User: The target is a DJ-1/PfpI domain-containing protein from Candidatus Solincola, possibly one domain of it: MDLSGKRIATLLGEGFQDQEALEPIGFFKSHGAEVTIVGEEKGAVHGLHGAILEAERTFNEANISEFDAIFIPGGRSPAYLRKFPDAVGFVRSFAETDKLIATICHAGQLLAAADLVKDLTLTGYPGIKEEMEQAGANFVDQPVVADRNVVSSRLPEDIPVFNEKVKELLSGKAKSSAA

The starting binder is a nanobody, numbered sequentially along its chain: QVQLVESGGGLVQAGGSLRLSCAVSGRTFSILFTGWFRQAPGKEREFVAGISSDGILRYVADSAKGRFTISRDNAKNSVYLQMDSLKPEDTALYYCAAMPLPYNWKLQDESLYAYWGQGTQVTVSS

Structure prediction before any mutation:
């Protein structure tokens, strides 16, 4: 399987967007990845539409060296997480490894709090455009954007192309046209 | 082949509690999302709550939030629905059901559930 042996930390806070969390997690696991839910506390994290994901580790317990990528779904979760220094610090420290950071929807809010968006080309939920630009980002309206070690997408309809791009970048398989 | 057997239904007074059990047997228990549906007389069958085989994903319908808890016991290959603060409108036939590929976000869509139990009756009197 293309993601066999890959370890992905999914960063979750209260109010995550259910589809944006569940579909990528399912895709990564179905391709052989190990997915760990990381939150500010262990236990139940509630989505906007009834899903509950169990946070297995806290940001203090999670060692960035354990992971090959982080995944940040949208909803209210990024804005919730950016209030916690441990969450922001985890993202900032992980970014120093140059390993893949995969984001969708509102997730750019957490990247901005970690001072990671200046001069970065990214996409996201259209409603965060002004906020991202004020933080120095080059915000574009595209289904998926890859710049440096950051992959970003906008909305649930972008999840299929998002998933394929993450798989491509994380597995190391590049098509001649996609390099 | 997966088989699902419900138990724990019965008659209870309003405000009471019941615990429904779903014993899951067959070759693929570890890759399932197992949930509870209910059908009240004259109504459409509706999703109540469910849990993935790894225990990481749960889903609870709005009508059940705060009152019902879904859990699992891998050693017994069982899924439990703890129902507290029961109301007469919770009276229904409760079905255990299972879906392959547990991280499907359409967890309430009964058409995606491949395996079904026979149901257990819950009756809540006032």
């Amino acid at each position: 399987m293309d993601l066999s042996g890959k370890r992905i930390a999914t960063l979750l806070g209260e109010g995550f967007q259910d589809q944006e969390a569940l579909e990528p997690i399912g895709f990564f696991k179905s391709h052989g990845a190990e997915v760990t839910i990381v939150g500010e506390e262990k236990g139940a994290v509630h989505g906007l539409h009834g899903a509950i994901l169990e946070a297995e580790r806290t940001f203090n317990e999670a060692n960035i060296s354990e992971f090959d990528a982080i995944f940040i779904p949208g909803g209210r979760s990024p804005a919730y997480l950016r209030k916690f220094p441990d969450a922001v610090g985890f993202v900032r420290s992980f970014a120093e490894t140059d390993k893949l950071i995969a984001t969708i929807c509102h997730a750019g809010q957490l990247l901005a709090a970690a001072d990671l968006v200046k001069d970065l080309t990214l996409t996201g939920y259209p409603g965060i455009k002004e906020e991202m630009e004020q933080a120095g980002a080059n915000f574009v309206d595209q289904p998926v954007v890859a710049d440096r070690n950051v992959v970003s997408s906008r909305l649930p309809e972008d999840i299929p192309v998002f998933n394929e791009k993450v798989k491509e970048l994380l597995s190391g398989k590049a098509k001649s046209s996609a390099a | 082949q997966v088989q699902l057997v419900e138990s724990g239904g019965g008659l209870v007074q309003a405000g009471g509690s019941l615990r429904l059990s779903c014993a899951v047997s067959g070759r693929t228990f570890s890759i399932l999302f197992t949930g509870w549906f209910r059908q009240a007389p004259g109504k459409e069958r509706e999703f109540v709550a469910g849990i993935s085989s790894d225990g990481i994903l749960r889903y609870v319908a709005d009508s059940a939030k705060g009152r019902f808890t879904i859990s699992r016991d891998n050693a017994k290959n069982s899924v439990y629905l703890q129902m507290d603060s029961l109301k007469p409108e919770d009276t229904a036939l409760y079905y255990c059901a299972a879906m392959p590929l547990p991280y499907n976000w359409k967890l309430q869509d009964e058409s995606l559930y491949a395996y079904w139990g026979q149901g257990t009756q819950v009756t809540v009197s006032s």

Where do they meet?

Reply: All structures and outcomes here are computed predictions, not measurements. The binder's CDR2 runs along a target strand, making backbone hydrogen bonds with Ile52 and Glu54. Its CDR3 rests against the target's helical stretch from Asp18 to Lys29.

User: What happens with binder leucine 57 to phenylalanine and arginine 58 to proline?

Reply: This mutant comes out far behind in the prediction, with no reliable pose. Leu57 originally packs against target Leu22 and Leu53, while Arg58 bonds to target Ile52's backbone and forms a salt bridge with target Glu54. Proline lacks both the charge and a backbone NH, so it may disrupt the strand pairing.

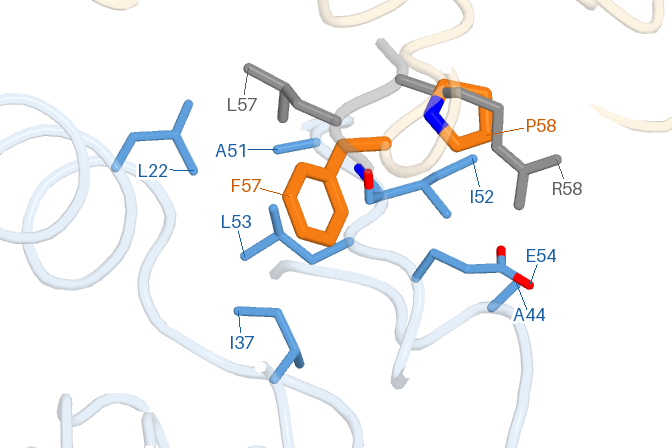
Phe57 and Pro58 overlaid on the earlier pose near target Leu22, Ile52 and Glu54, with old side chains gray, new ones orange and target residues blue. In every panel, a dashed line is a polar contact in that particular model; the text counts only contacts that most of the models share.

User: Isoleucine 56 to tyrosine, arginine 58 to asparagine and tyrosine 103 to serine?

Reply: The calculation strongly disfavors them and settles on no pose. Binder Ile56 normally lies against target Glu56, and Tyr103 covers target Ile25, Gly26 and Lys29. Serine is probably too small for that patch, and asparagine cannot form the salt bridge.

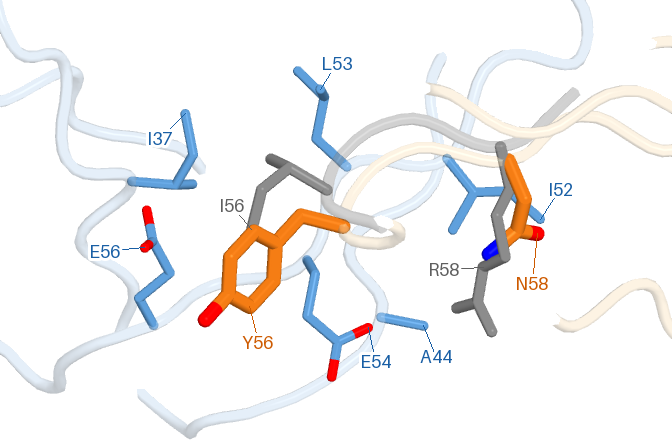
Tyr56 and Asn58 overlaid near target Ile52, Glu54 and Glu56.

User: Arginine 58 to phenylalanine, tyrosine 59 to serine and asparagine 104 to phenylalanine?

Reply: They are predicted to impair binding severely, leaving the placement uncertain. Binder Tyr59 packs along target His49 to Ala51 and hydrogen-bonds to the His49 backbone, whereas Asn104 only grazes target Leu22. Losing Tyr59's ring along with Arg58's charge plausibly weakens the strand contact.

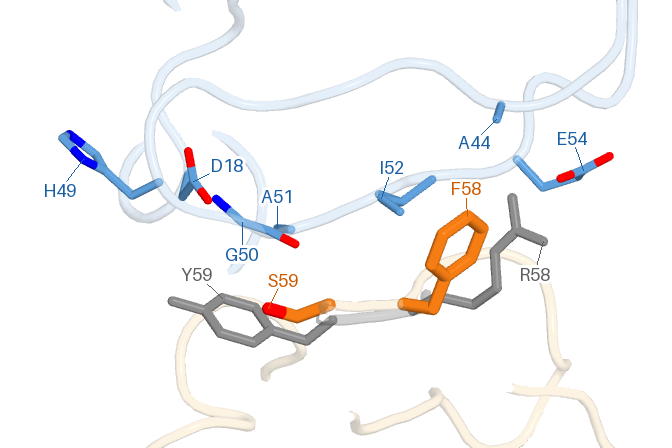
Phe58 and Ser59 overlaid near target His49, Ile52 and Glu54.

User: Aspartate 54 to glutamine, arginine 58 to serine and tyrosine 103 to tryptophan?

Reply: The modelled interface deteriorates sharply, and no dependable pose emerges. Binder Asp54 ordinarily pairs with target Lys29, so this mutant removes that charge pair as well as Arg58's. Tryptophan's own effect cannot be separated.

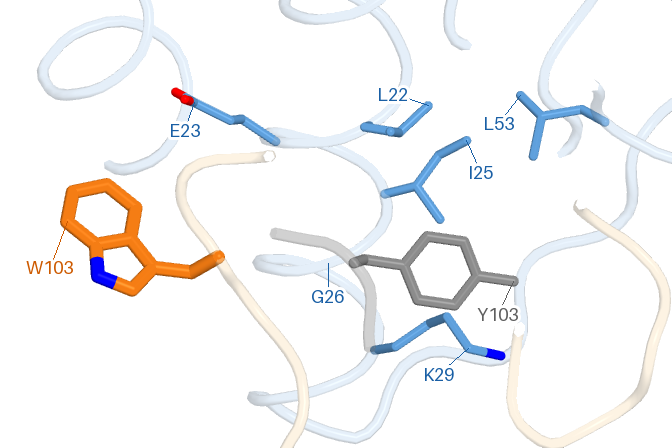
Trp103 overlaid near target Ile25, Gly26 and Lys29.

User: Tyrosine 103 to arginine and tryptophan 105 to leucine?

Reply: This pair falls far behind in the prediction, without a credible pose. It removes the binder's rings from the target helix, including Trp105 at target Gln19. Arginine may also be repelled by target Lys29.

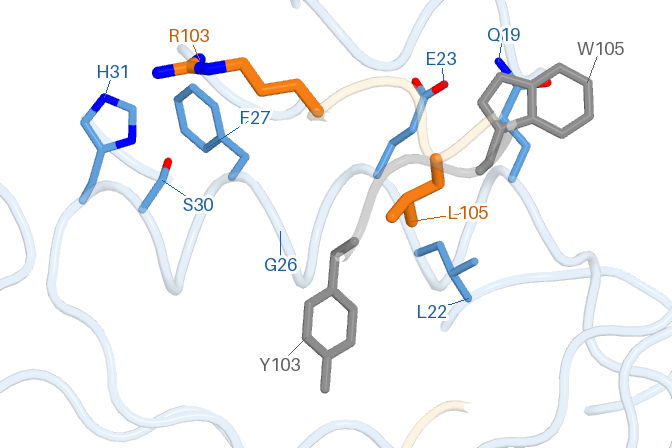
Arg103 and Leu105 overlaid near target Gln19, Leu22 and Gly26.

User: Arginine 58 to isoleucine, tyrosine 59 to arginine and asparagine 104 to aspartate?

Reply: These are heavily disfavored by the calculation, which cannot place the binder with confidence. Isoleucine offers target Glu54 no charge, and arginine may be a poor substitute for the flat ring over target Gly50 and Ala51.

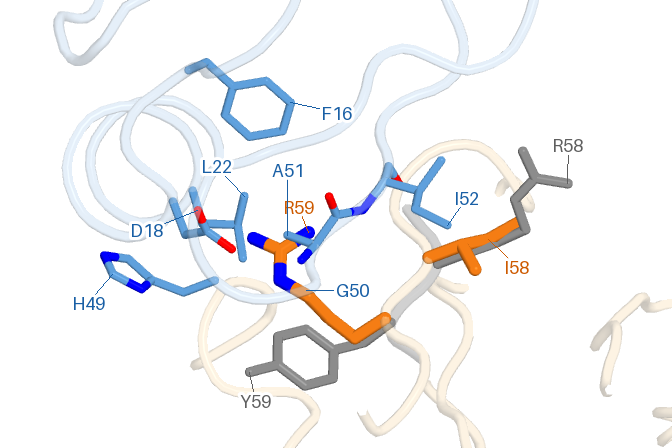
Ile58 and Arg59 overlaid near target Gly50, Ala51 and Ile52.

User: Isoleucine 56 to leucine and asparagine 104 to serine?

Reply: The modelled interface improves, and this becomes the working design. Binder Leu56 keeps the backbone bond to target Glu54 and the packing against target Glu56, while Ser104 still only brushes target Leu22. These unchanged contacts do not explain the gain.

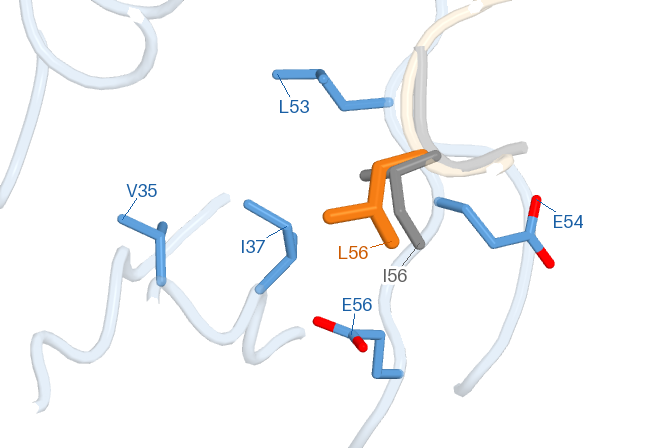
Isoleucine 56 to leucine beside target Ile37, Glu54 and Glu56.

User: Tyrosine 59 to glutamate, tyrosine 103 to alanine and tryptophan 105 to tyrosine?

Reply: A large impairment of binding is predicted, with no trustworthy pose. In the working design, Tyr103 also reaches target Leu22, and Trp105 spans target Asp18, Gln19, Glu23 and His49. Stripping the rings from binder positions 59 and 103 likely sacrifices much packing.

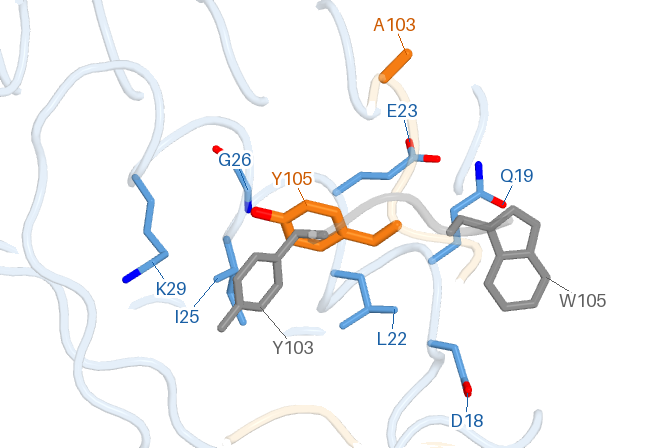
Tyr105 and Ala103 overlaid near target Gln19, Leu22 and Ile25.

User: Leucine 57 to glutamine and arginine 58 to tyrosine?

Reply: The mutant trails far behind in the prediction, its pose unresolved. Polar glutamine probably suits target Leu22 and Leu53 poorly, and tyrosine cannot supply the salt bridge.

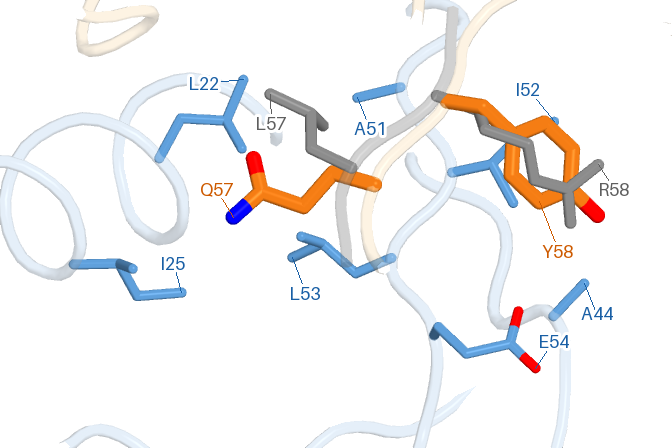
Gln57 and Tyr58 overlaid near target Leu22, Leu53 and Glu54.

User: Aspartate 54 to threonine and arginine 58 to lysine?

Reply: The calculation disfavors this by a wide margin, again without a firm pose. Threonine gives up the charge facing target Lys29. Lysine stays positive but may not reproduce arginine's fit against target Ile52 and Glu54. Either could be responsible.

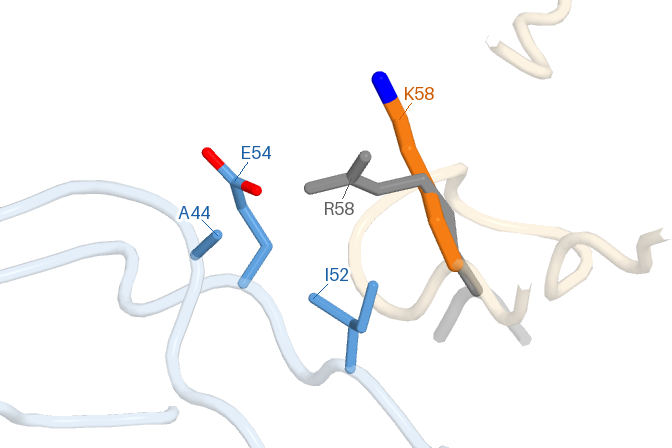
Lys58 overlaid near target Ala44, Ile52 and Glu54.

User: Glycine 55 to arginine, methionine 99 to serine and tryptophan 105 to valine?

Reply: This mutant comes out ahead in the prediction, and all three replacements enter the working design. Binder position 55 still just skims target Glu54, and 99 makes no lasting contact. Val105 keeps only target Asp18 and Gln19. Meanwhile, binder Leu56 gains target Ile37, Leu57 gains target Ala51, and Tyr59 loses target His49. The binder may settle better against the strands, though no single replacement can be credited.

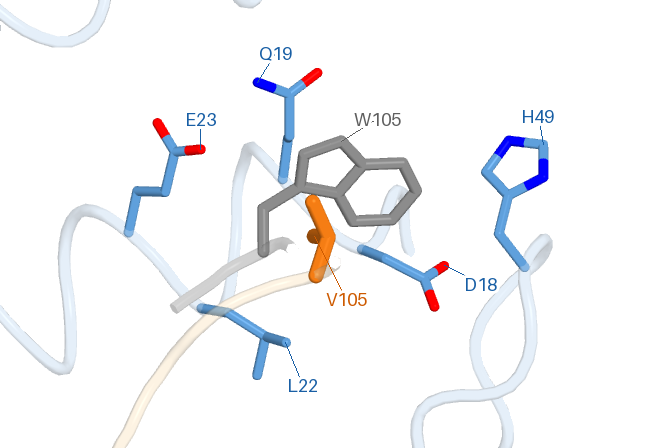
Tryptophan 105 to valine beside target Asp18, Gln19 and Glu23.

User: Leucine 101 to isoleucine and proline 102 to glutamate?

Reply: The calculation favors them, so the working design takes both. Neither position touches the target consistently, before or after. An effect on CDR3's shape is possible, but the contacts offer no explanation.

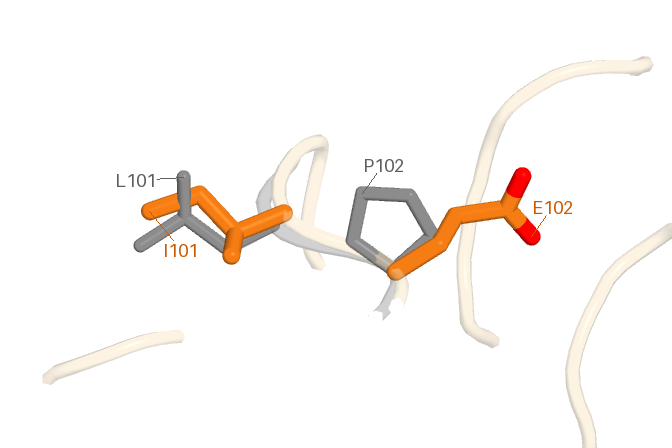
Binder Ile101 and Glu102, with no target residue near enough to draw.

User: Leucine 56 to arginine and arginine 58 to alanine?

Reply: The modelled interface deteriorates greatly. Binder Arg56 gains a salt bridge with target Glu56 and a hydrogen bond to target Val35's backbone, but leaves target Ile37 and approaches the like-charged target Lys29. Ala58 retains only its backbone bond. The new polar contacts apparently cannot offset those costs.

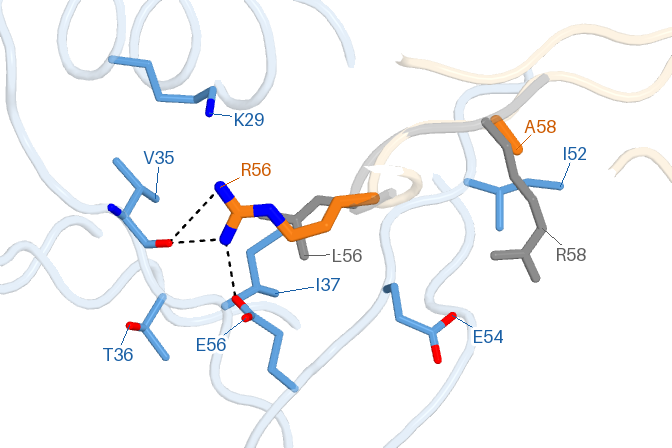
Arg56 and Ala58 among target Lys29, Ile52, Glu54 and Glu56.

User: Arginine 58 to tyrosine and tyrosine 103 to histidine?

Reply: Predicted binding is badly impaired. Binder Tyr58 keeps its contacts with target Ile52, but a hydrogen bond replaces the salt bridge to target Glu54. The smaller His103 loses target Ile25, and Leu56 slips off target Ile37. Both charge pairing and nonpolar coverage may matter.

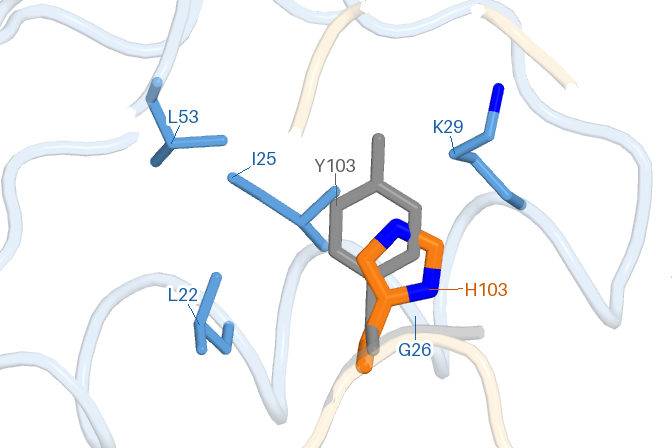
His103 beside target Leu22, Ile25, Gly26 and Lys29.

User: Leucine 56 to phenylalanine, tyrosine 59 to asparagine and valine 105 to alanine?

Reply: This comes out behind in the prediction, though less drastically. Binder Phe56 trades packing on target Ile37 for target Glu54, Asn59 loses target Ala51, and Ala105 loses target Asp18. Binder Val60 gains a backbone bond to target Gly50 and packs against target Ile52, seemingly too little to compensate.

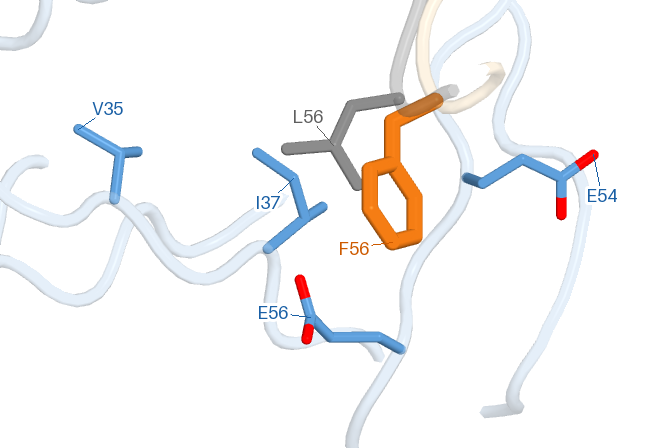
Phe56 beside target Ile37, Glu54 and Glu56.

User: Arginine 58 to leucine and tyrosine 103 to glutamine?

Reply: The mutant is strongly disfavored by the calculation, and no convincing pose remains. Removing both the charge facing target Glu54 and the ring over the target helix probably loosens both loops' hold.

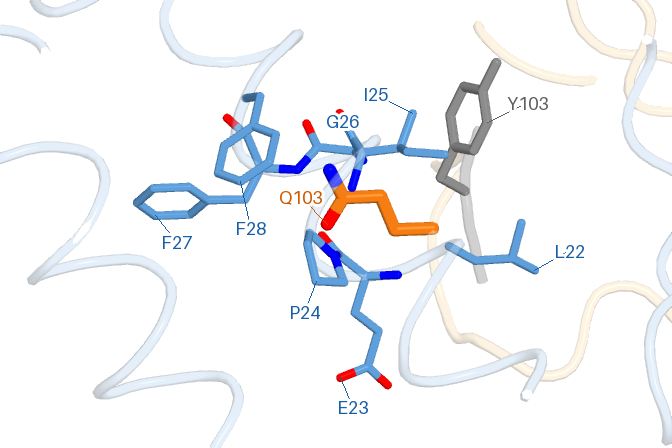
Gln103 overlaid near target Leu22, Ile25 and Gly26.

User: Tyrosine 59 to phenylalanine and tyrosine 103 to arginine?

Reply: The modelled interface deteriorates markedly. Binder Phe59 keeps target Gly50 and Ala51 and adds target Leu22. Arg103 loses target Ile25 and brings positive charge near target Lys29, while Leu56 loses target Ile37. Arginine is the likelier cause, though it is not tested alone.

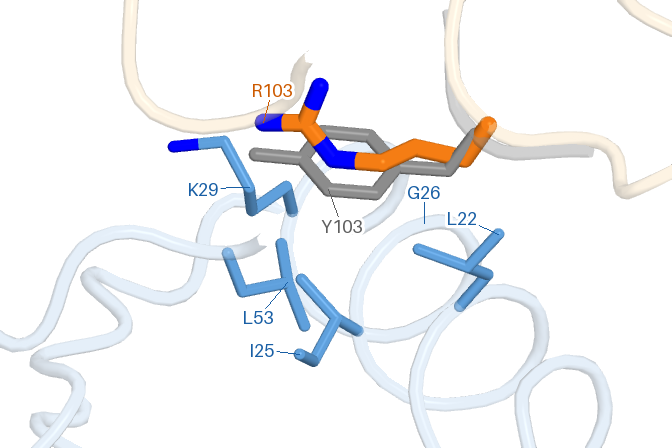
Arg103 beside target Leu22, Ile25, Gly26 and Lys29.

User: Which design is best overall, and what does this target want?

Reply: The working design with Arg55, Leu56, Ser99, Ile101, Glu102, Ser104 and Val105 comes out far ahead of the start, with a confidently predicted interface: QVQLVESGGGLVQAGGSLRLSCAVSGRTFSILFTGWFRQAPGKEREFVAGISSDRLLRYVADSAKGRFTISRDNAKNSVYLQMDSLKPEDTALYYCAASPIEYSVKLQDESLYAYWGQGTQVTVSS

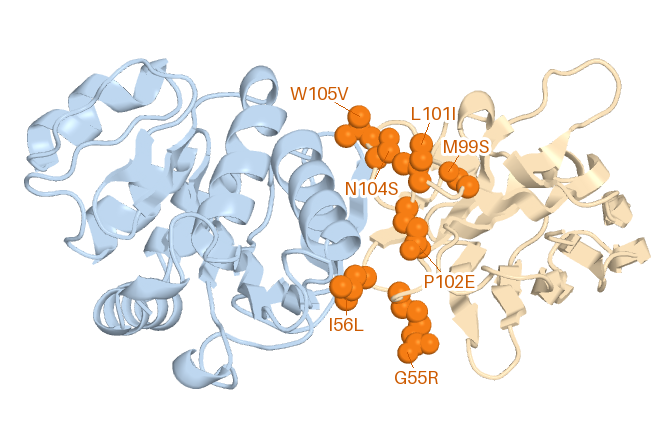
The final complex, with the target pale blue, the binder pale orange and side chains differing from the start as orange spheres.

The predictions favor backbone pairing of binder positions 56 and 58 with target Glu54 and Ile52, supported by charge pairs from binder Arg58 to target Glu54 and binder Asp54 to target Lys29. They favor leucines at binder 56 and 57 against target Ile37, Leu22 and Leu53, an aromatic ring at 59 over target Gly50 and Ala51, and Tyr103 across the target helix. Valine suffices at binder 105.

They argue against replacing Arg58 or Tyr103, putting polar side chains at binder 57 or 59, and placing positive charge near target Lys29. Because every mutant combines replacements, these preferences remain inferences.